The starting design is a 69-residue minibinder that rests a loop and two helices against its target, coiled-coil-helix-coiled-coil-helix domain-containing protein 7.

Target: MKNTDAARMNPCLKEQEQTYKCFHKNNFDKEACQLHIENYKSCKSFWNFVKSERMRKGIRPALPPVEEREQIKQEYMSRFSTS

Starting design: QELHIDLKKYSLFEALQRVVRFNFRQLKKAGKKEARKIKKIIRNNFSIMKDLDGPQKVIKEFERELAAN

Modelled complex:
């Protein structure tokens, strides 16, 4: 069993890493990294929305597999942006 | 001081939580000049943590610890 694929479990791993890099570069200055923080939070909110909708529809797994995420993102993005 | 945090294992909130706890431990050992620098790091990290969706238990713990220092 492979348990080392953090991207499978965290669809926002890239955004998380970018934010943390910004913190180290800027001595954890929140305002200097605000766009990265907002991007990370938006990413989390989007995939929580996707998971919630899939659970409501009875679709398994609730978090889409890595391979489907780009397609699922395009499918749900307009609905998330207007809600 | 090197603190390595595995972002593959920890959420951003959990990563910052570990940074803050590490710095509280360092604060106990610090002289006056270093303590001011460490407190700034703690406050900055904690401000970011309050913007993230994380356990309120941890936020309350750190508010108490900051008030004590």

In the binder's loop, L7 and Y10 make backbone hydrogen bonds to target Q16. Its first helix sets L12, A15 and L16 against an aromatic patch formed by target Y20, F23, F28 and Y40. Its second helix adds N45, I48 and L52 to that patch, while S47 and D51 make polar contacts with target K30. All structures and binding effects here are computed, not measured. Each variant changes the incumbent, the best binder so far.

## Variant 1

Q: Should I expect A15->I to boost binding?

A: No, expect a steep decline. Binder A15 sits against target Y20, and with isoleucine the binder has no reliable pose. The larger, branched side chain may need more room than the ring allows.

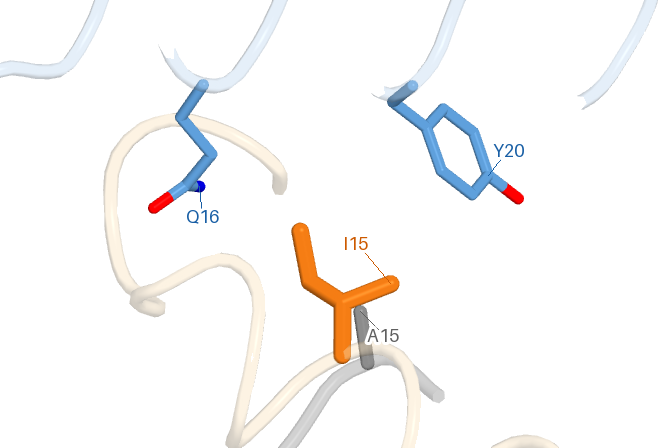
A15->I is shown beside target Q16 and Y20, with the old side chain gray, the new one orange and target residues blue. Throughout, dashed lines are the polar contacts of just the one model drawn; some don't hold up in repeat predictions, and the text doesn't count them.

## Variant 2

Q: Does binding rise after N45->D?

A: No, it is predicted to fall sharply. Binder N45 lies against target F28, and the aspartate variant cannot be placed with confidence. The two side chains are similar in shape, so the likely cost is a negative charge beside a nonpolar ring.

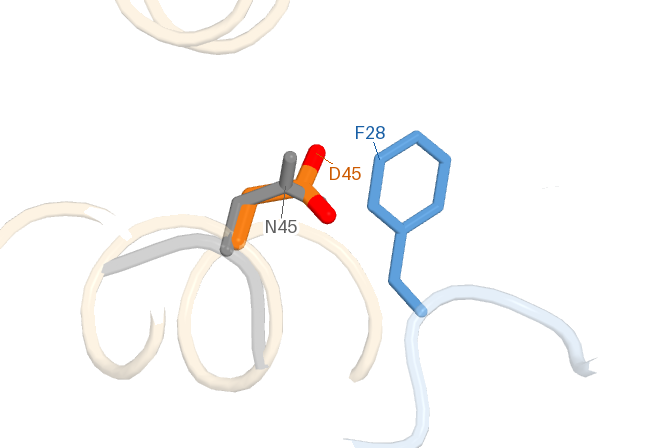
N45->D is overlaid on the earlier pose, beside target F28.

## Variant 3

Q: What does I48->E do to the interaction with the target?

A: It loosens the predicted interaction. Binder I48 nestles among target F23, F28 and K30. With glutamate the binder sits differently: its E48 contacts target C22, hydrogen-bonds to H36 and forms a salt bridge with K25. These contacts apparently cannot replace the original hydrophobic fit.

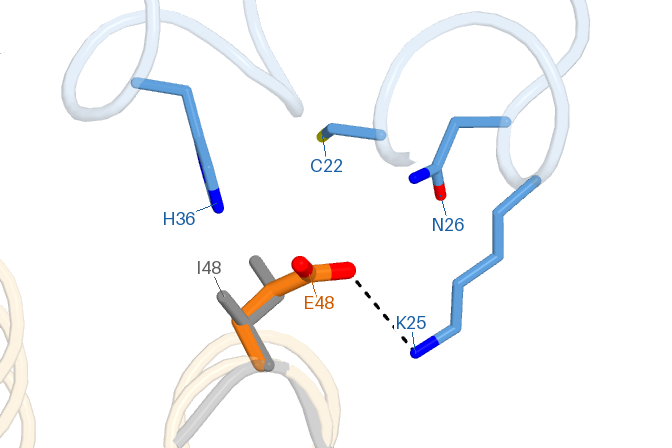
I48->E appears near target C22, K25, N26 and H36, with the old binder laid onto the new pose.

## Variant 4

Q: After N44->L/N45->Y, does the binder bind more or less avidly?

A: Far less avidly, by prediction. In the incumbent, N44 grazes target N27 and F28, and N45 leans on that same F28. The variant has no dependable pose. Tyrosine may be too bulky here, though either change could be responsible.

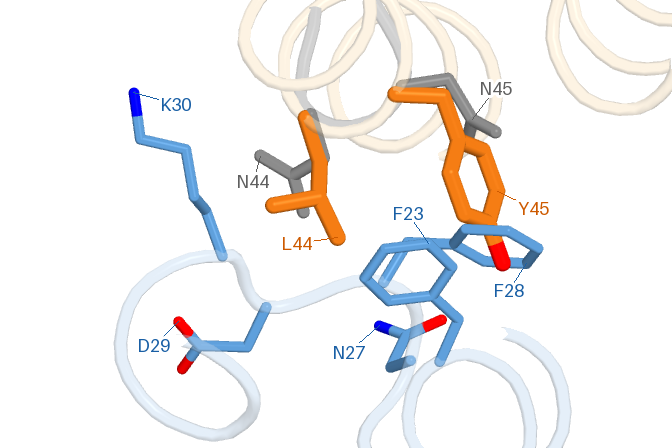
N44->L/N45->Y is overlaid on the earlier pose, near target F23, N27, F28 and K30.

## Variant 5

Q: Any binding benefit from K8->N/N44->R?

A: None. The pair is a large predicted liability. Binder K8 reaches from the loop to target A6, while binder N44 skims target N27 and F28. With the first shortened and the second made long and charged, no trustworthy complex emerges. The contacts do not reveal which change matters.

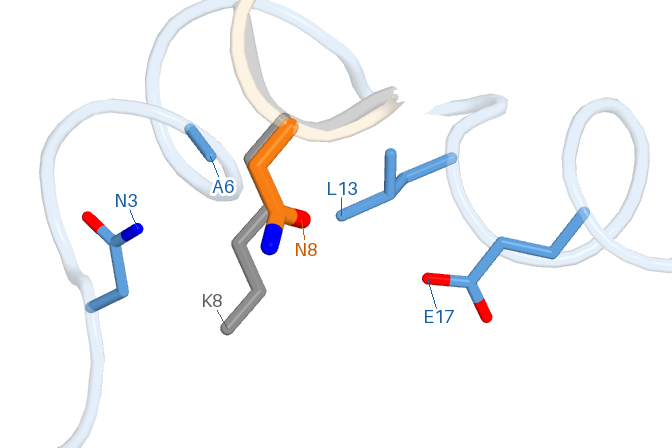
K8->N is shown with target N3, A6, L13 and E17.

## Variant 6

Q: Should I expect S11->Y/L16->M to boost binding?

A: No, expect a large decline. Binder S11 only brushes target Q16 and Y40, whereas binder L16 fits against target F23 and F28. The variant's placement is uncertain. A ring at the end of the loop could crowd the interface, and methionine could disturb the aromatic contact.

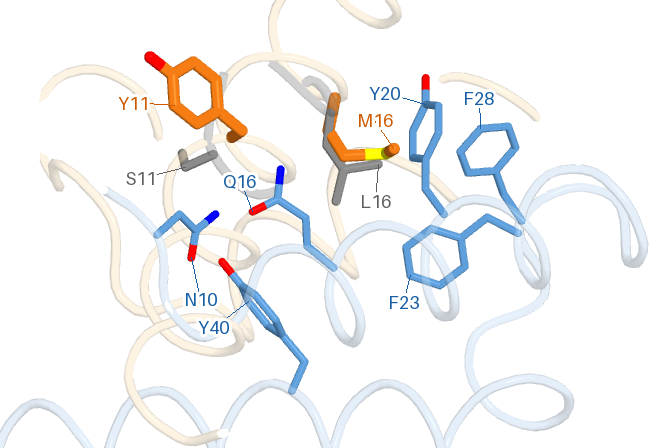
S11->Y/L16->M is overlaid on the earlier pose, near target Q16, Y20, F23, F28 and Y40.

## Variant 7

Q: Does binding rise after D53->N?

A: Yes, predicted binding rises, and this variant becomes the incumbent. Binder D53, in a loop after the second helix, has only glancing contact with target K44, and asparagine makes no lasting target contact. The change removes a negative charge while keeping the size, but the contacts do not explain the gain.

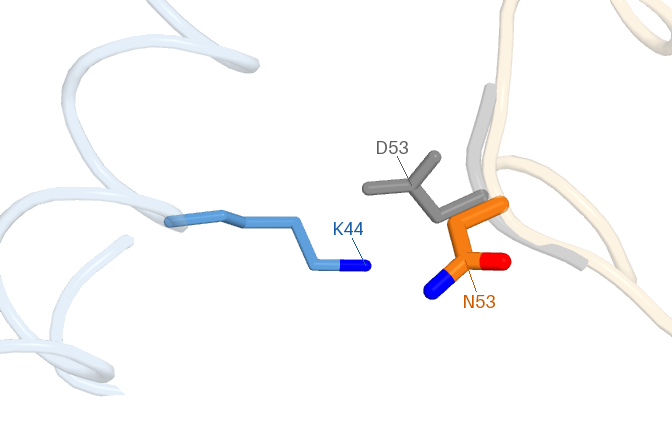
D53->N is shown with target K44.

## Variant 8

Q: What does Y10->H/A15->Y do to the interaction?

A: It greatly loosens the modelled interaction. The incumbent's Y10 bonds through its backbone to target Q16, and its A15 faces target Y20. The variant finds no convincing pose. Histidine could keep a backbone bond, so crowding at binder position 15 is a plausible cause, as with isoleucine, though it is not isolated here.

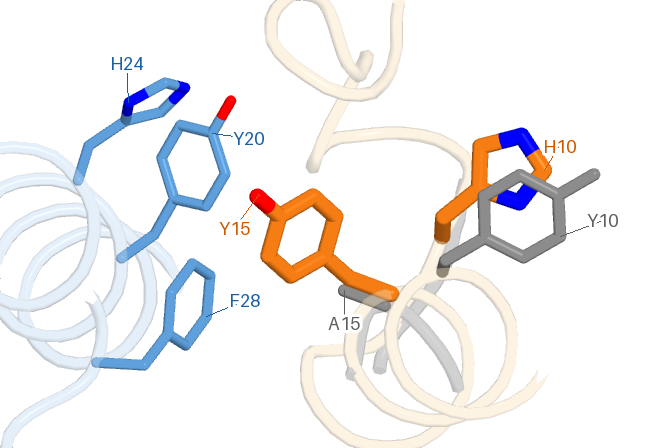
Y10->H/A15->Y is shown with target Y20, H24 and F28.

## Variant 9

Q: After I5->V, does the binder bind more or less avidly?

A: Apparently neither; predicted binding is about the same, and the incumbent stays. Either side chain at this loop position just grazes target Y20, so one carbon fewer probably matters little. Binder I48 also loses a contact with target I37, at no evident cost.

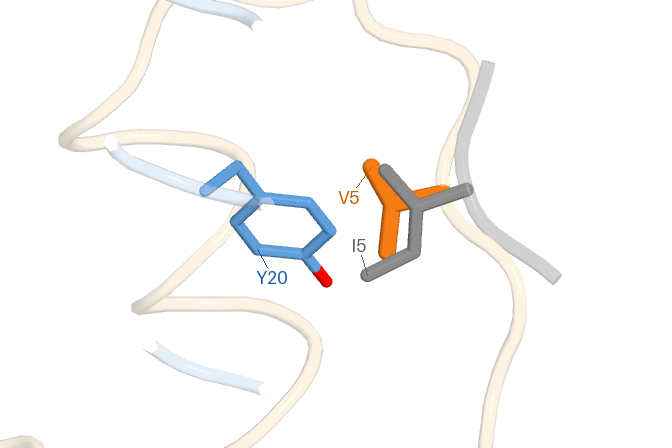
I5->V is shown beside target Y20.

## Variant 10

Q: Any binding benefit from N44->V/L52->Y?

A: None. A heavy loss is predicted. In the current incumbent, N44 hydrogen-bonds to the backbone of target N27 and rests on target F28, while binder L52 meets target Y40. Valine cannot make that side-chain bond, and tyrosine adds bulk. Either could explain why the variant lacks a reliable pose.

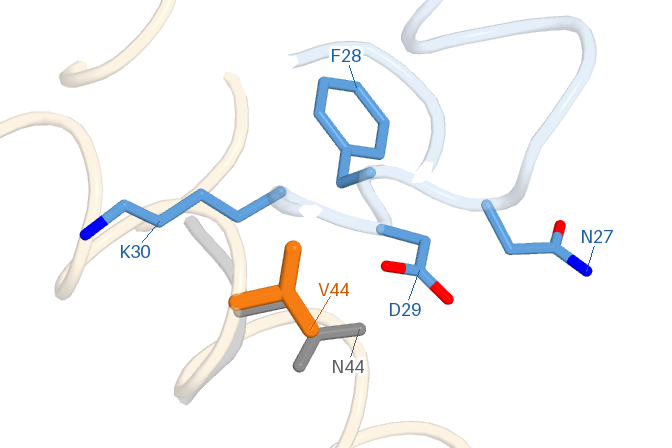
N44->V is overlaid on the earlier pose, near target N27, F28, D29 and K30.

## Variant 11

Q: Should I expect L7->K to boost binding?

A: No, expect a severe decline. Binder L7 lies against target E17 and Y20 and makes a backbone hydrogen bond to target Q16. Lysine might seem a natural partner for the glutamate, yet the variant cannot be confidently placed. Leucine's nonpolar packing probably helps seat the loop.

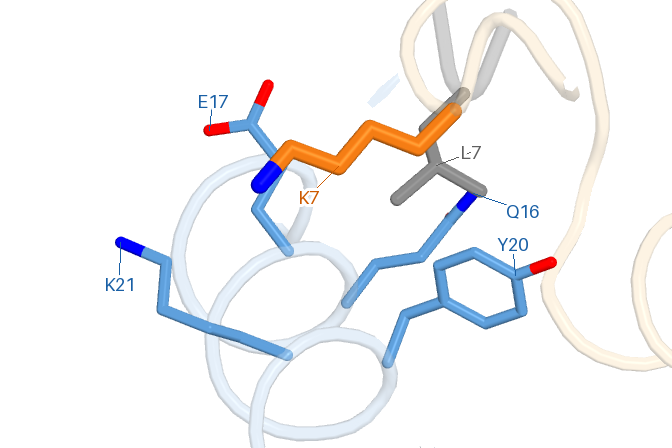
L7->K is overlaid on the earlier pose, near target Q16, E17, Y20 and K21.

## Variant 12

Q: Does binding rise after L16->M alone?

A: No, computed binding falls. Methionine keeps leucine's contacts with target F23 and F28 and also reaches target Y20, but binder I48 loses touch with target I37. That same loss is harmless in variant 9, so a likelier reason is that flexible methionine fits the rings less snugly than branched leucine.

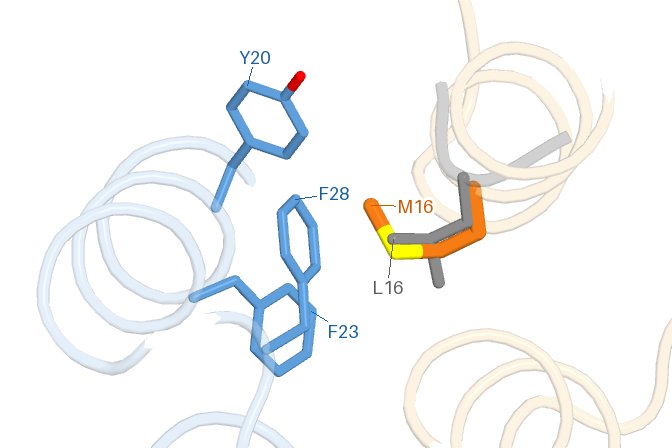
L16->M is shown with target Y20, F23 and F28.

## Variant 13

Q: What does N45->V/S47->A do to the interaction?

A: It tightens the predicted interaction, and both changes join D53->N in the new incumbent. Binder V45 keeps the contact with target F28, now with a nonpolar surface that should suit the ring. Binder A47 settles against target K30, which serine only brushes in the previous incumbent.

Binder D51 also trades its salt bridge with target K30 for one with K41 and gains a hydrogen bond to target Q34, though it nears the like charge of target E38. Neither change can take the credit alone.

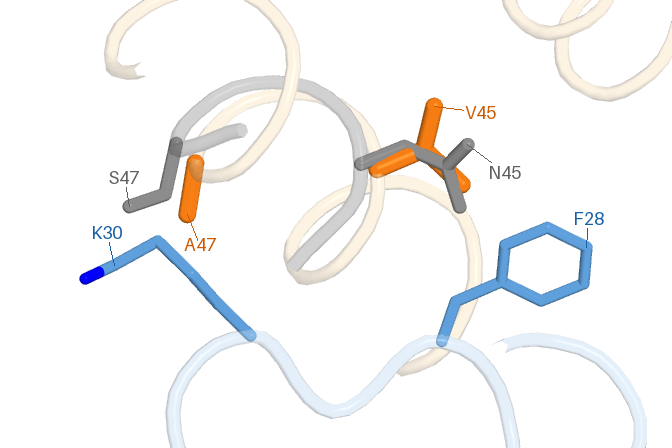
N45->V/S47->A is shown with target F28 and K30.

## Variant 14

Q: After A15->V, does the binder bind more or less avidly?

A: Apparently neither; modelled binding looks unchanged, so alanine stays. The incumbent's A15 now touches target Y20 only lightly, and valine makes fuller contact. Binder I48 regains target I37, but binder L12 loses target Y20, so the effects may cancel. In this incumbent, at least, there seems to be room for a little extra bulk.

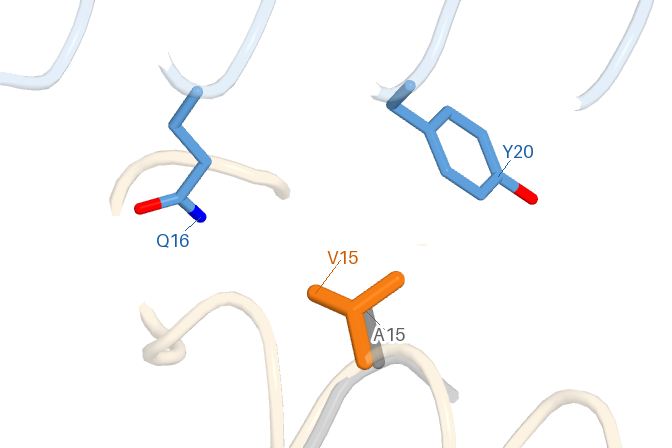
A15->V is shown with target Q16 and Y20.

## Variant 15

Q: Any binding benefit from D6->Y/N44->T?

A: None. The pair is predicted to be a serious liability, and it leaves no dependable pose. Binder D6, in the loop, has no stable target contact, while binder N44 bonds to the backbone of target N27 and lies on F28. Threonine may be too short to keep that bond, although the new tyrosine could also be at fault.

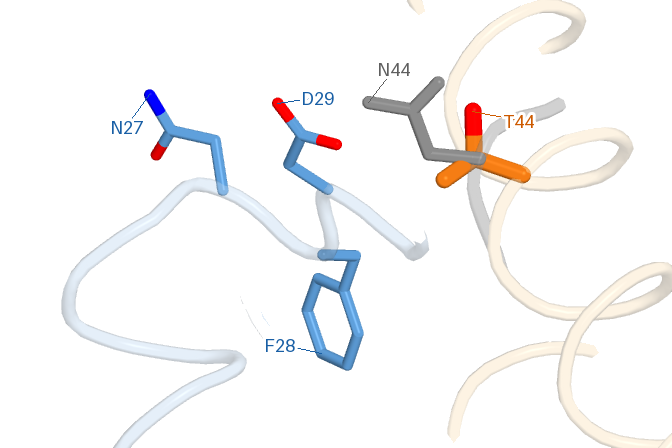
N44->T is shown with target N27, F28 and D29.

## Variant 16

Q: Should I expect S11->D to boost binding?

A: No, expect essentially no change, and the incumbent stands. Binder S11 skims target Q16, and aspartate skims both Q16 and Y40. This loop position probably stays exposed enough to water to tolerate a small charged side chain.

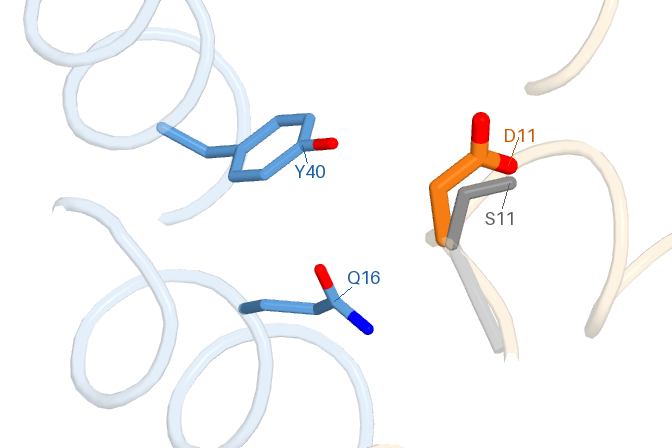
S11->D is shown with target Q16 and Y40.

## The resulting design

The best design is variant 13, which carries N45->V/S47->A/D53->N. It is predicted to bind far better than the start, and its interface is modelled with confidence.

Final design: QELHIDLKKYSLFEALQRVVRFNFRQLKKAGKKEARKIKKIIRNVFAIMKDLNGPQKVIKEFERELAAN

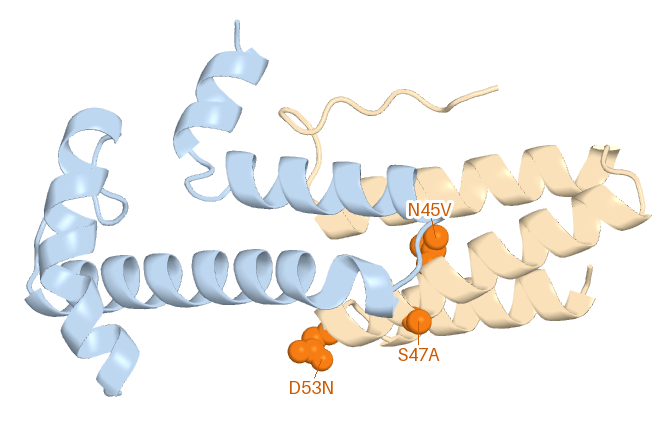
The whole final complex shows the target in pale blue and the binder in pale orange, with side chains that differ from the start as orange spheres.

## What this target wants

The predictions favor branched, nonpolar side chains over the target's aromatic patch of Y20, F23, F28 and Y40. Binder L7, L12, L16, V19, V45, I48 and L52 supply that surface.

Polar contacts surround it. The backbones of binder L7 and Y10 bond to target Q16, binder N44 bonds to the backbone of target N27, and binder D51 engages target Q34 and K41. Asparagine is the safest choice at binder position 44: every variant replacing it fares far worse, though each also carries a second change. The predictions also favor binder V45 and A47 as a pair, neutral N53 over aspartate, and a small residue, alanine or valine, at position 15.

They disfavor charge where the binder meets the rings, as in L7->K, N45->D and I48->E, along with isoleucine at binder position 15 and methionine at 16. Added tyrosines warrant caution too, though that evidence comes only from paired changes.